# Side-chain swaps in a nanobody against a fungal thioredoxin-like protein

The target is a thioredoxin-like protein from fungi, possibly one domain of a longer chain. The site spans a strand, neighboring helices and their connecting loops, and the binder is a 125-residue nanobody. Every structure and outcome here comes from computation, with no assay behind it.

Target sequence: MAAVKQIVDKAISENAIAVFSKSYCPYCKAAKETLAAFTKDFYVIELDQESNGADIQNYLGEKTQQRTVPNIFIKGKHIGGNSDLSSLKSSGKLKSLIEA

Starting nanobody: EVQLLESGGGEVQPGGSLRLSCAASGFTSSNDVMSWYRQAPGKQREWVSTILFGDSTFYAESVKGRFTISRDNAKNTLYLQMSSLRAEDTAVYYCAKPKQSEGRFRVGREDPDYWGQGTLVTVKP

Here is the predicted structure of the unmutated complex.
């Protein structure tokens, strides 16, 4: 839908870090905790708290080929899920990506 | 309108404990992002802790393992339980929150949109 495309694209383009999440998902919690250690600011959309959350998730699947949460973007780039974020952290690349 | 009022500050000896409270009004706090910040004399305000949807909690490295953020949704109150206090924890402590819309919010260590007036914690040297 055009409305969900605008919500997603605006979240990604207007924020250095955008996290599409579900509030009680353990991997989503882990990802947000990882990001909070490195950044002053990141934007969250909790899909389970959004009236159109299912449509947002479907659009993300079409856009990124990832339907799972967390679904993470940094500086407009699709990072992936929690395991992708963790790999970026353990390789030492996460800090420089957030701070670049 | 959003109002945040901190209490519970005071003087303690090193190694002591205090619990800070933040009475909140003008919003439903059960799913809101809320934070504690502090400002020591002559220093910039620094982030201490944040609690999110689903009660995920985050802490600054300097307080991790010693401070616990929590909330009581029935009382619309945010807490910061502080233990093993040190002289460097001396500061004015502030309750804060960002603006939110449904499940959309920003988690940040910079200037949240709403602040309380602060409560002073003094840890004697």
């Amino acid at each position: 839908m055009a409305a969900v495309k605008q919500i997603v694209d605006k979240a990604i383009s207007e924020n250095a870090i955008a996290v599409f999440s579900k509030s009680y998902c353990p991997y989503c919690k882990a990802a947000k905790e990882t990001l909070a250690a490195f950044t002053k600011d990141f934007y969250v959309i909790e899909l389970d708290q959004e009236s159109n959350g299912a449509d947002i998730q479907n659009y993300l699947g079409e856009k990124t080929q990832q339907r799972t949460v967390p679904n993470i973007f940094i500086k407009g780039k699709h990072i992936g899920g929690n395991s992708d974020l963790s790999s970026l952290k353990s390789s030492g690349k996460l800090k420089s990506l957030i701070e670049a | 309108e959003v109002q945040l009022l901190e209490s519970g500050g005071g003087e303690v000896q090193p190694g002591g404990s205090l619990r800070l409270s933040c009475a909140a009004s003008g919003f439903t706090s059960s799913n809101d992002v809320m934070s504690w910040y502090r400002q020591a004399p002559g220093k910039q305000r620094e982030w201490v802790s944040t609690i999110l949807f689903g009660d995920s909690t985050f802490y600054a490295e300097s307080v991790k393992g010693r401070f616990t953020i929590s909330r009581d949704n029935a009382k619309n109150t945010l807490y910061l339980q502080m233990s093993s206090l040190r002289a460097e924890d001396t500061a004015v402590y502030y309750c804060a929150k960002p603006k939110q819309s449904e499940g959309r919010f920003r988690v940040g260590r910079e200037d949240p949109d709403y602040w309380g007036q602060g409560t002073l914690v003094t840890v004697k040297p």

Numbering runs sequentially along each chain, without an antibody scheme. The binder's CDR3 lies along target strand D41 to E46, while CDR2 meets the helix bearing target K29, K32, E33 and A36 and reaches toward Q49. Each candidate is made from, and compared with, the best design so far, which I call the template.

## 1. R104L

Binder R104, in CDR3, rests against target I7, I45 and E50 and forms a salt bridge with E50. R104L is predicted to be unfavorable for binding.

The candidate has no reliable pose. Leucine could suit the isoleucines but cannot pair with a carboxylate, so the lost charge is a likely cause.

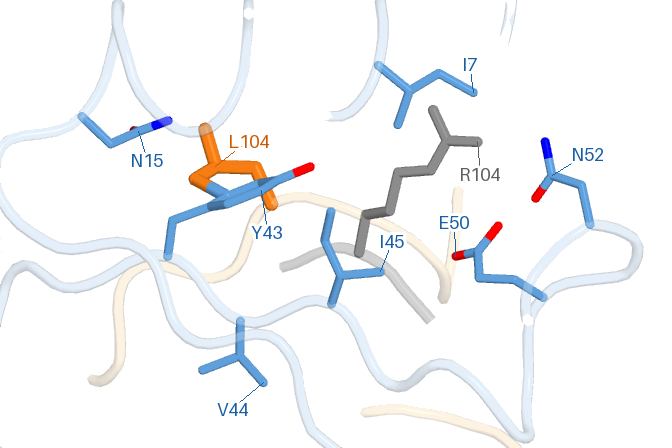
R104L near target I7, I45 and E50, with the old side chain gray, the new one orange and target residues blue. Only one of the repeated predictions is pictured each time, with dashes for its possible hydrogen bonds; the discussion ignores those that don't recur across predictions.

## 2. F58R and R106F

In CDR2, F58 covers target K32, E33 and A36. In CDR3, R106 hydrogen-bonds to target N15 and pairs with D41. Bottom line on these swaps: much poorer predicted binding.

No trustworthy complex emerges. A nonpolar contact and a salt bridge are disturbed together, so neither can be singled out.

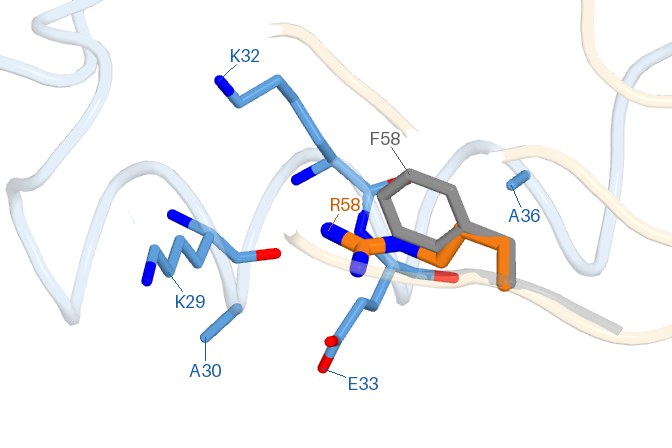
F58R laid onto the template's pose, near target K32, E33 and A36.

## 3. F105Y

CDR3's F105 pairs its backbone with target V44 and lies against V44 and E46. If I had to sum up the prediction for F105Y in a word, it'd be better.

Tyrosine keeps those contacts and adds a hydrogen bond to target E46. That probably outweighs the contacts CDR2 loses with target S23 and K29. Y105 joins the template.

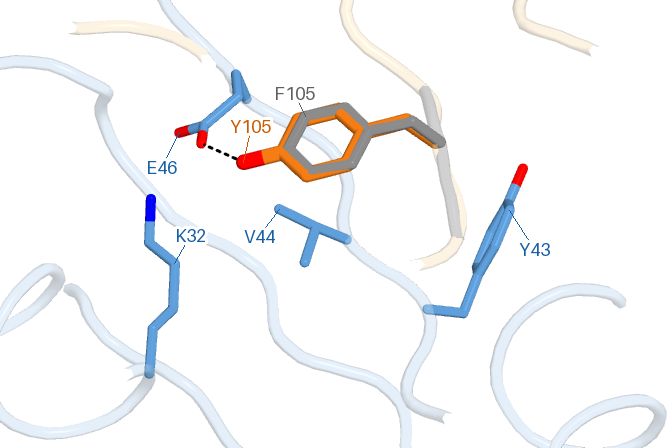
F105Y beside target K32, Y43, V44 and E46.

## 4. R104Y

Binder R104 now touches target Y43 as well as I7, I45 and its charge partner E50. Status of R104Y: predicted affinity sharply diminished versus the template.

The nanobody cannot be placed with confidence. A rigid, neutral ring seems a poor substitute for a flexible chain with a positive tip.

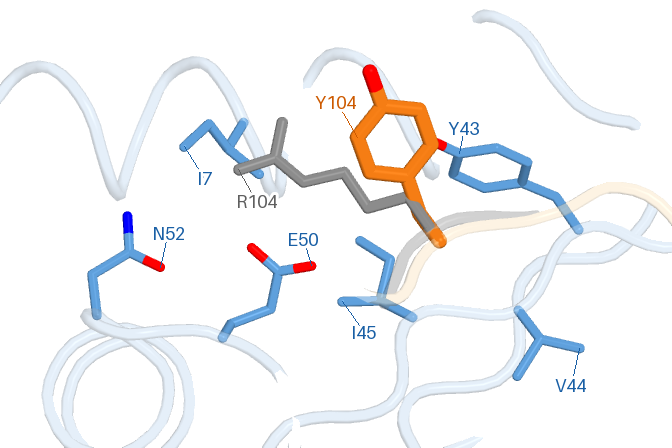
R104Y among target I7, Y43, I45 and E50.

## 5. G103R

CDR3's G103 uses its backbone to hydrogen-bond with target E46 and E50. The binder with G103R is expected to bind less avidly than the template.

Arginine keeps the bond to target E46, touches Q49 and forms a salt bridge with E50, while binder E102 loses its contacts with target E50 and S51. These mixed changes don't clearly explain the result, though the loop may need glycine's flexibility.

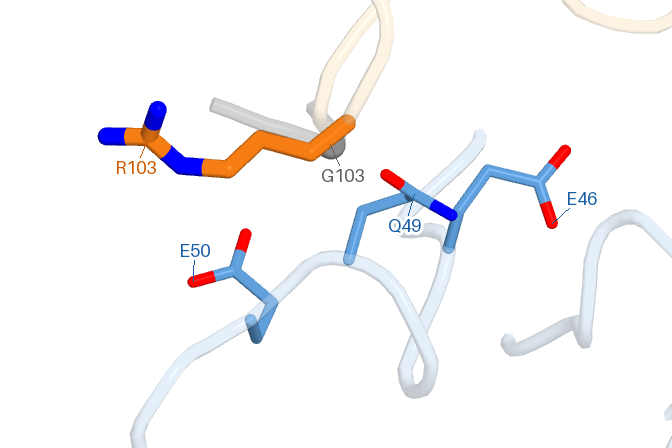
G103R with target E46, Q49 and E50.

## 6. R104W and Y105E

Binder R104 pairs with target E50, and its neighbor Y105 bonds to target V44 and E46. Together, the swaps are predicted to be strongly unfavorable for binding.

There is no dependable pose to inspect. Removing a positive charge and adding a negative one plausibly suits this acidic patch badly, and tryptophan's bulk may also matter.

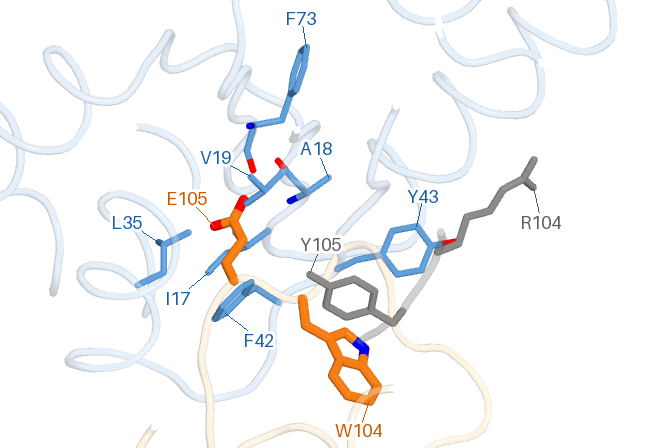
R104W and Y105E laid onto the template's pose, with target L35, F42 and Y43.

## 7. F58N

Binder F58 leans on the target helix at K32, E33 and A36. Bottom line on F58N: poorer predicted binding.

Asparagine only grazes target A36. It is probably too short and polar to cover the alanine and the hydrocarbon stems of the two charged residues.

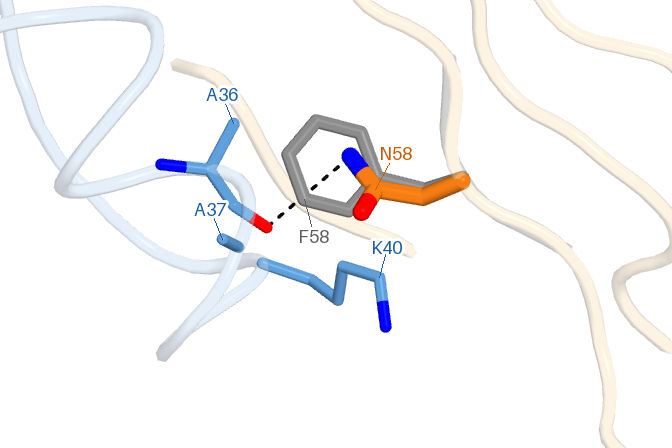
F58N near target A36, A37 and K40, with the old binder laid onto the new pose.

## 8. F53M

CDR2's F53 sits against target E46 and Q49. In a word, the computed verdict on F53M is better.

Methionine touches target Q49, and binder S56 regains contact with target K29. A flexible side chain may let CDR2 settle differently in this background, but the contacts offer no firm explanation. M53 is carried forward.

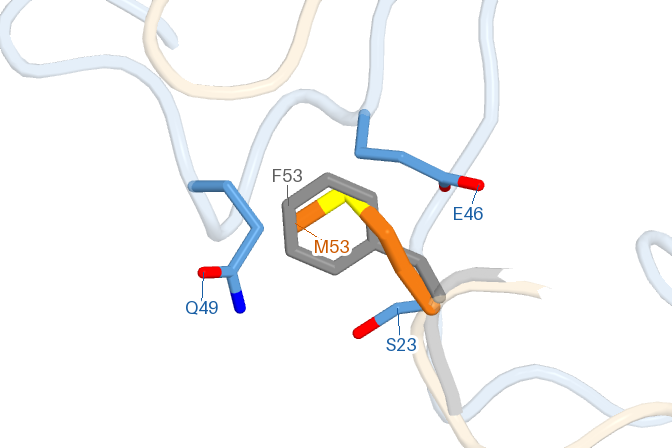
F53M beside target S23, E46 and Q49.

## 9. V107R and G108R

In CDR3, V107 rests on target F42 and pairs with its backbone, while G108 skims target K40 and D41. Status of the pair: modelled affinity far below the template's.

No convincing pose results. Two long, charged side chains may disrupt the strand pairing, though their separate effects are unknown.

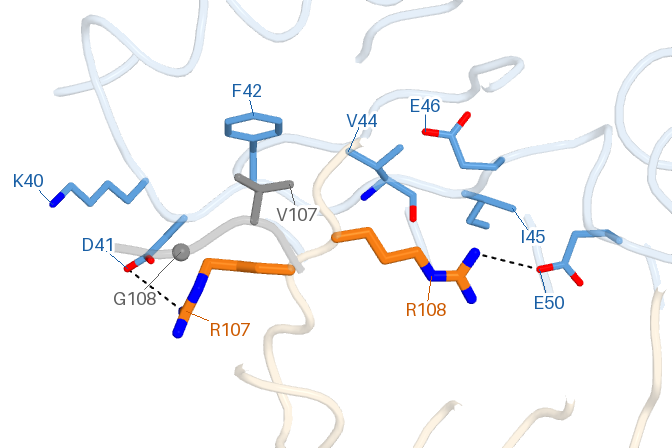
V107R and G108R with target K40, D41 and F42.

## 10. F58Q and R109L

Binder F58 covers target K32, E33 and A36, and CDR3's R109 bonds to the backbones of target A36 and K40. With both swaps, the binder is expected to bind less avidly than the template.

Q58 retains only target A36, L109 trades arginine's bonds for contact with target D41, and binder S56 leaves target K29. Reduced helix coverage would fit the F58N result, but either swap could contribute.

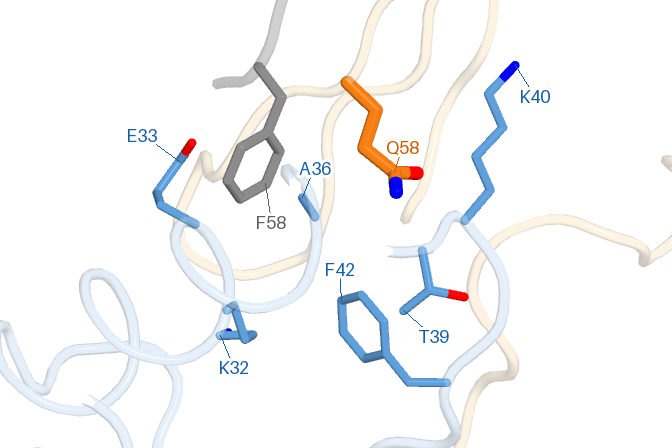
F58Q near target K32, E33 and A36.

## 11. E102L and R104D

CDR3's E102 sits against the like-charged target E50, the salt-bridge partner of binder R104. This combination is predicted to be highly unfavorable for binding.

The pose is too uncertain to read. Leucine might relieve one repulsion, but aspartate likely creates another where there was attraction, consistent with the other swaps at 104.

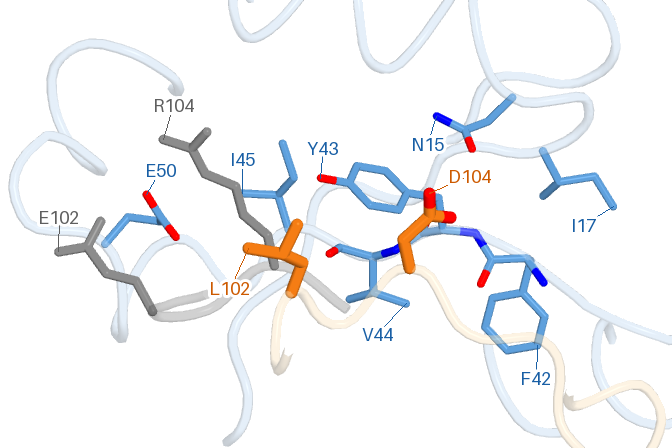
E102L and R104D laid onto the template's pose, with target Y43, I45 and E50.

## 12. G108Y

Binder G108 makes only glancing contact with target K40 and D41. Bottom line on G108Y: poorer computed binding.

Tyrosine lies against both residues and forms a backbone hydrogen bond with target K40, so the contacts don't explain the decline. Lost backbone freedom is one possibility.

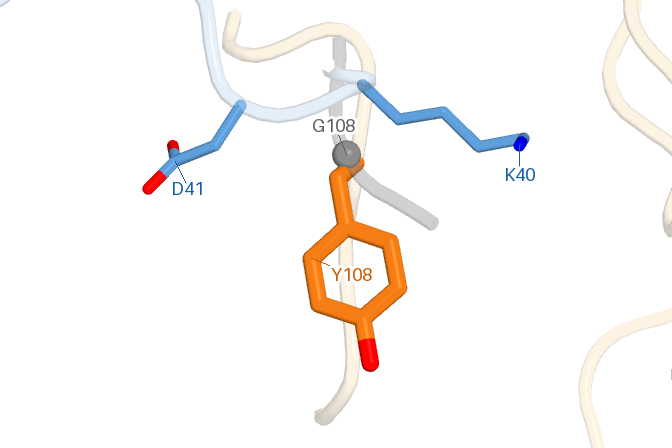
G108Y beside target K40 and D41.

## 13. G54A

CDR2's G54 just brushes target S23. If I had to sum up the prediction for G54A in a word, it'd be worse.

Alanine settles against S23, and binder R104 picks up target Y43. Added contact again fails to help, perhaps because the loop prefers a conformation that is easier for glycine.

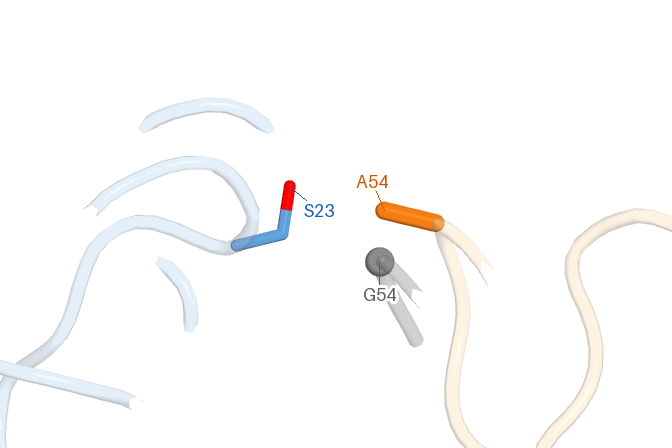
G54A next to target S23.

## 14. R106K

Binder R106 hydrogen-bonds to target N15 and forms a salt bridge with D41. Status of R106K: predicted affinity roughly retained from the template.

Lysine gives up both and rests on target Y43, while binder N31 gains a hydrogen bond to target Q49. The new contacts may offset the losses. The template keeps R106.

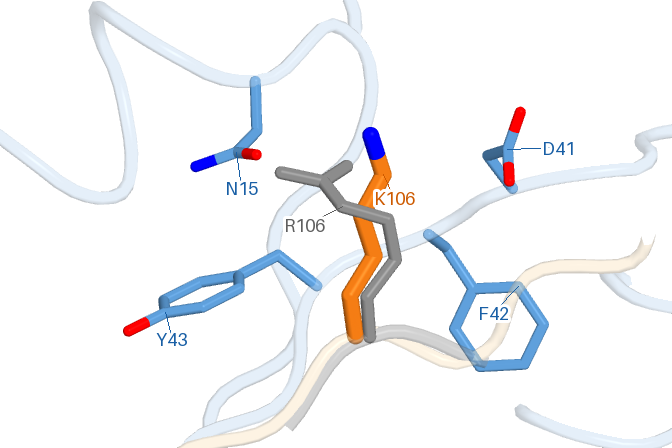
R106K with target N15, D41 and Y43.

## 15. F58L and R109G

Binder F58 contacts target K32, E33 and A36, and binder R109 bonds to the target backbone at A36 and K40. The binder with these swaps is expected to bind more avidly than the template.

L58 holds on to target K32 and E33, which asparagine and glutamine both lose, while G109 hardly reaches target K40 and D41. Leucine may preserve nonpolar coverage while glycine relaxes CDR3, but neither is tested alone. Both enter the template.

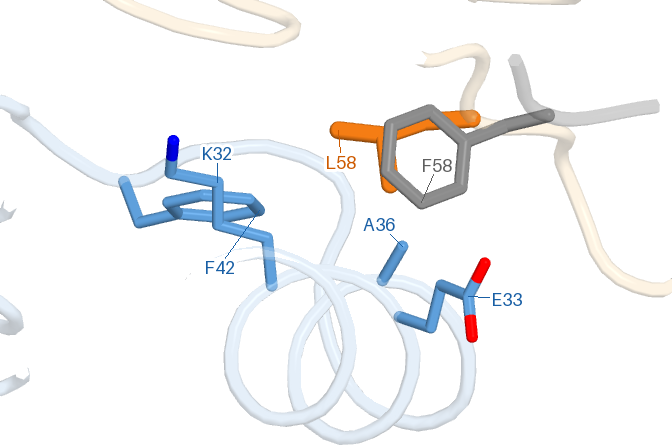
F58L near target K32, E33 and A36.

## 16. N31P and M53F

CDR1's N31 lightly touches target Q49, and binder M53 now meets target E46 and Q49. The pair is predicted to be favorable for binding.

P31 makes no consistent target contact, F53 reaches target S23 as well as E46 and Q49, and binder S56 loses target K29. Since methionine is preferred in candidate 8, either proline supplies the gain, perhaps by stiffening CDR1, or the preference at 53 depends on context. Both swaps are kept.

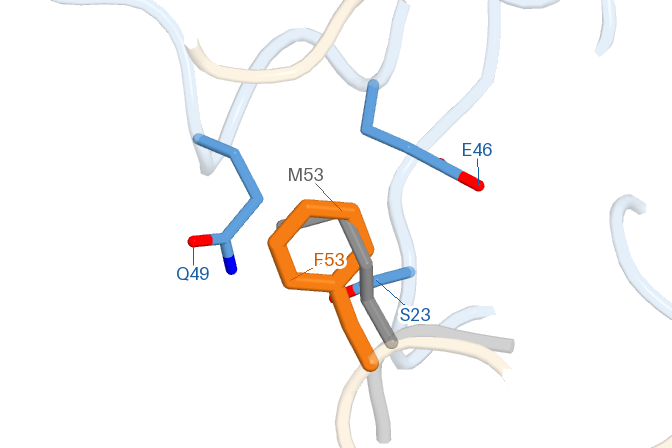
M53F beside target S23, E46 and Q49.

## What this target wants

Candidate 16 is the best overall, with far better predicted binding than the start and a confidently modelled interface. Its net changes are N31P, F58L, F105Y and R109G.

Final nanobody: EVQLLESGGGEVQPGGSLRLSCAASGFTSSPDVMSWYRQAPGKQREWVSTILFGDSTLYAESVKGRFTISRDNAKNTLYLQMSSLRAEDTAVYYCAKPKQSEGRYRVGGEDPDYWGQGTLVTVKP

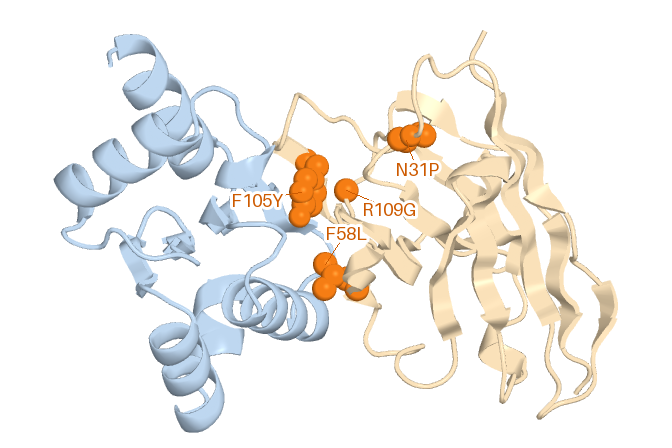
The final complex, with the target pale blue, the binder pale orange and side chains that differ from the start as orange spheres.

The predictions favor a CDR3 that pairs with the target strand, backbone to backbone: binder G103 with target E46, Y105 with V44, and V107 with F42, continuing with G109 at loop residue K40. They favor arginine at binder 104, lying across target I45 and pairing with E50, and tyrosine at 105 to hydrogen-bond with target E46. Binder 106 accepts arginine or lysine.

In CDR2, the models prefer a hydrophobic residue at 58 against target K32 and E33, and phenylalanine or methionine at 53 near target Q49. The framework also takes part, with binder E46 pairing with target K40 and binder W47 resting on target A36.

The predictions argue against replacing binder R104, putting a polar residue at 58, or placing arginines at both 107 and 108. They also favor leaving glycine at 54, 103 and 108, where the larger residues tried singly add contacts yet lower predicted binding.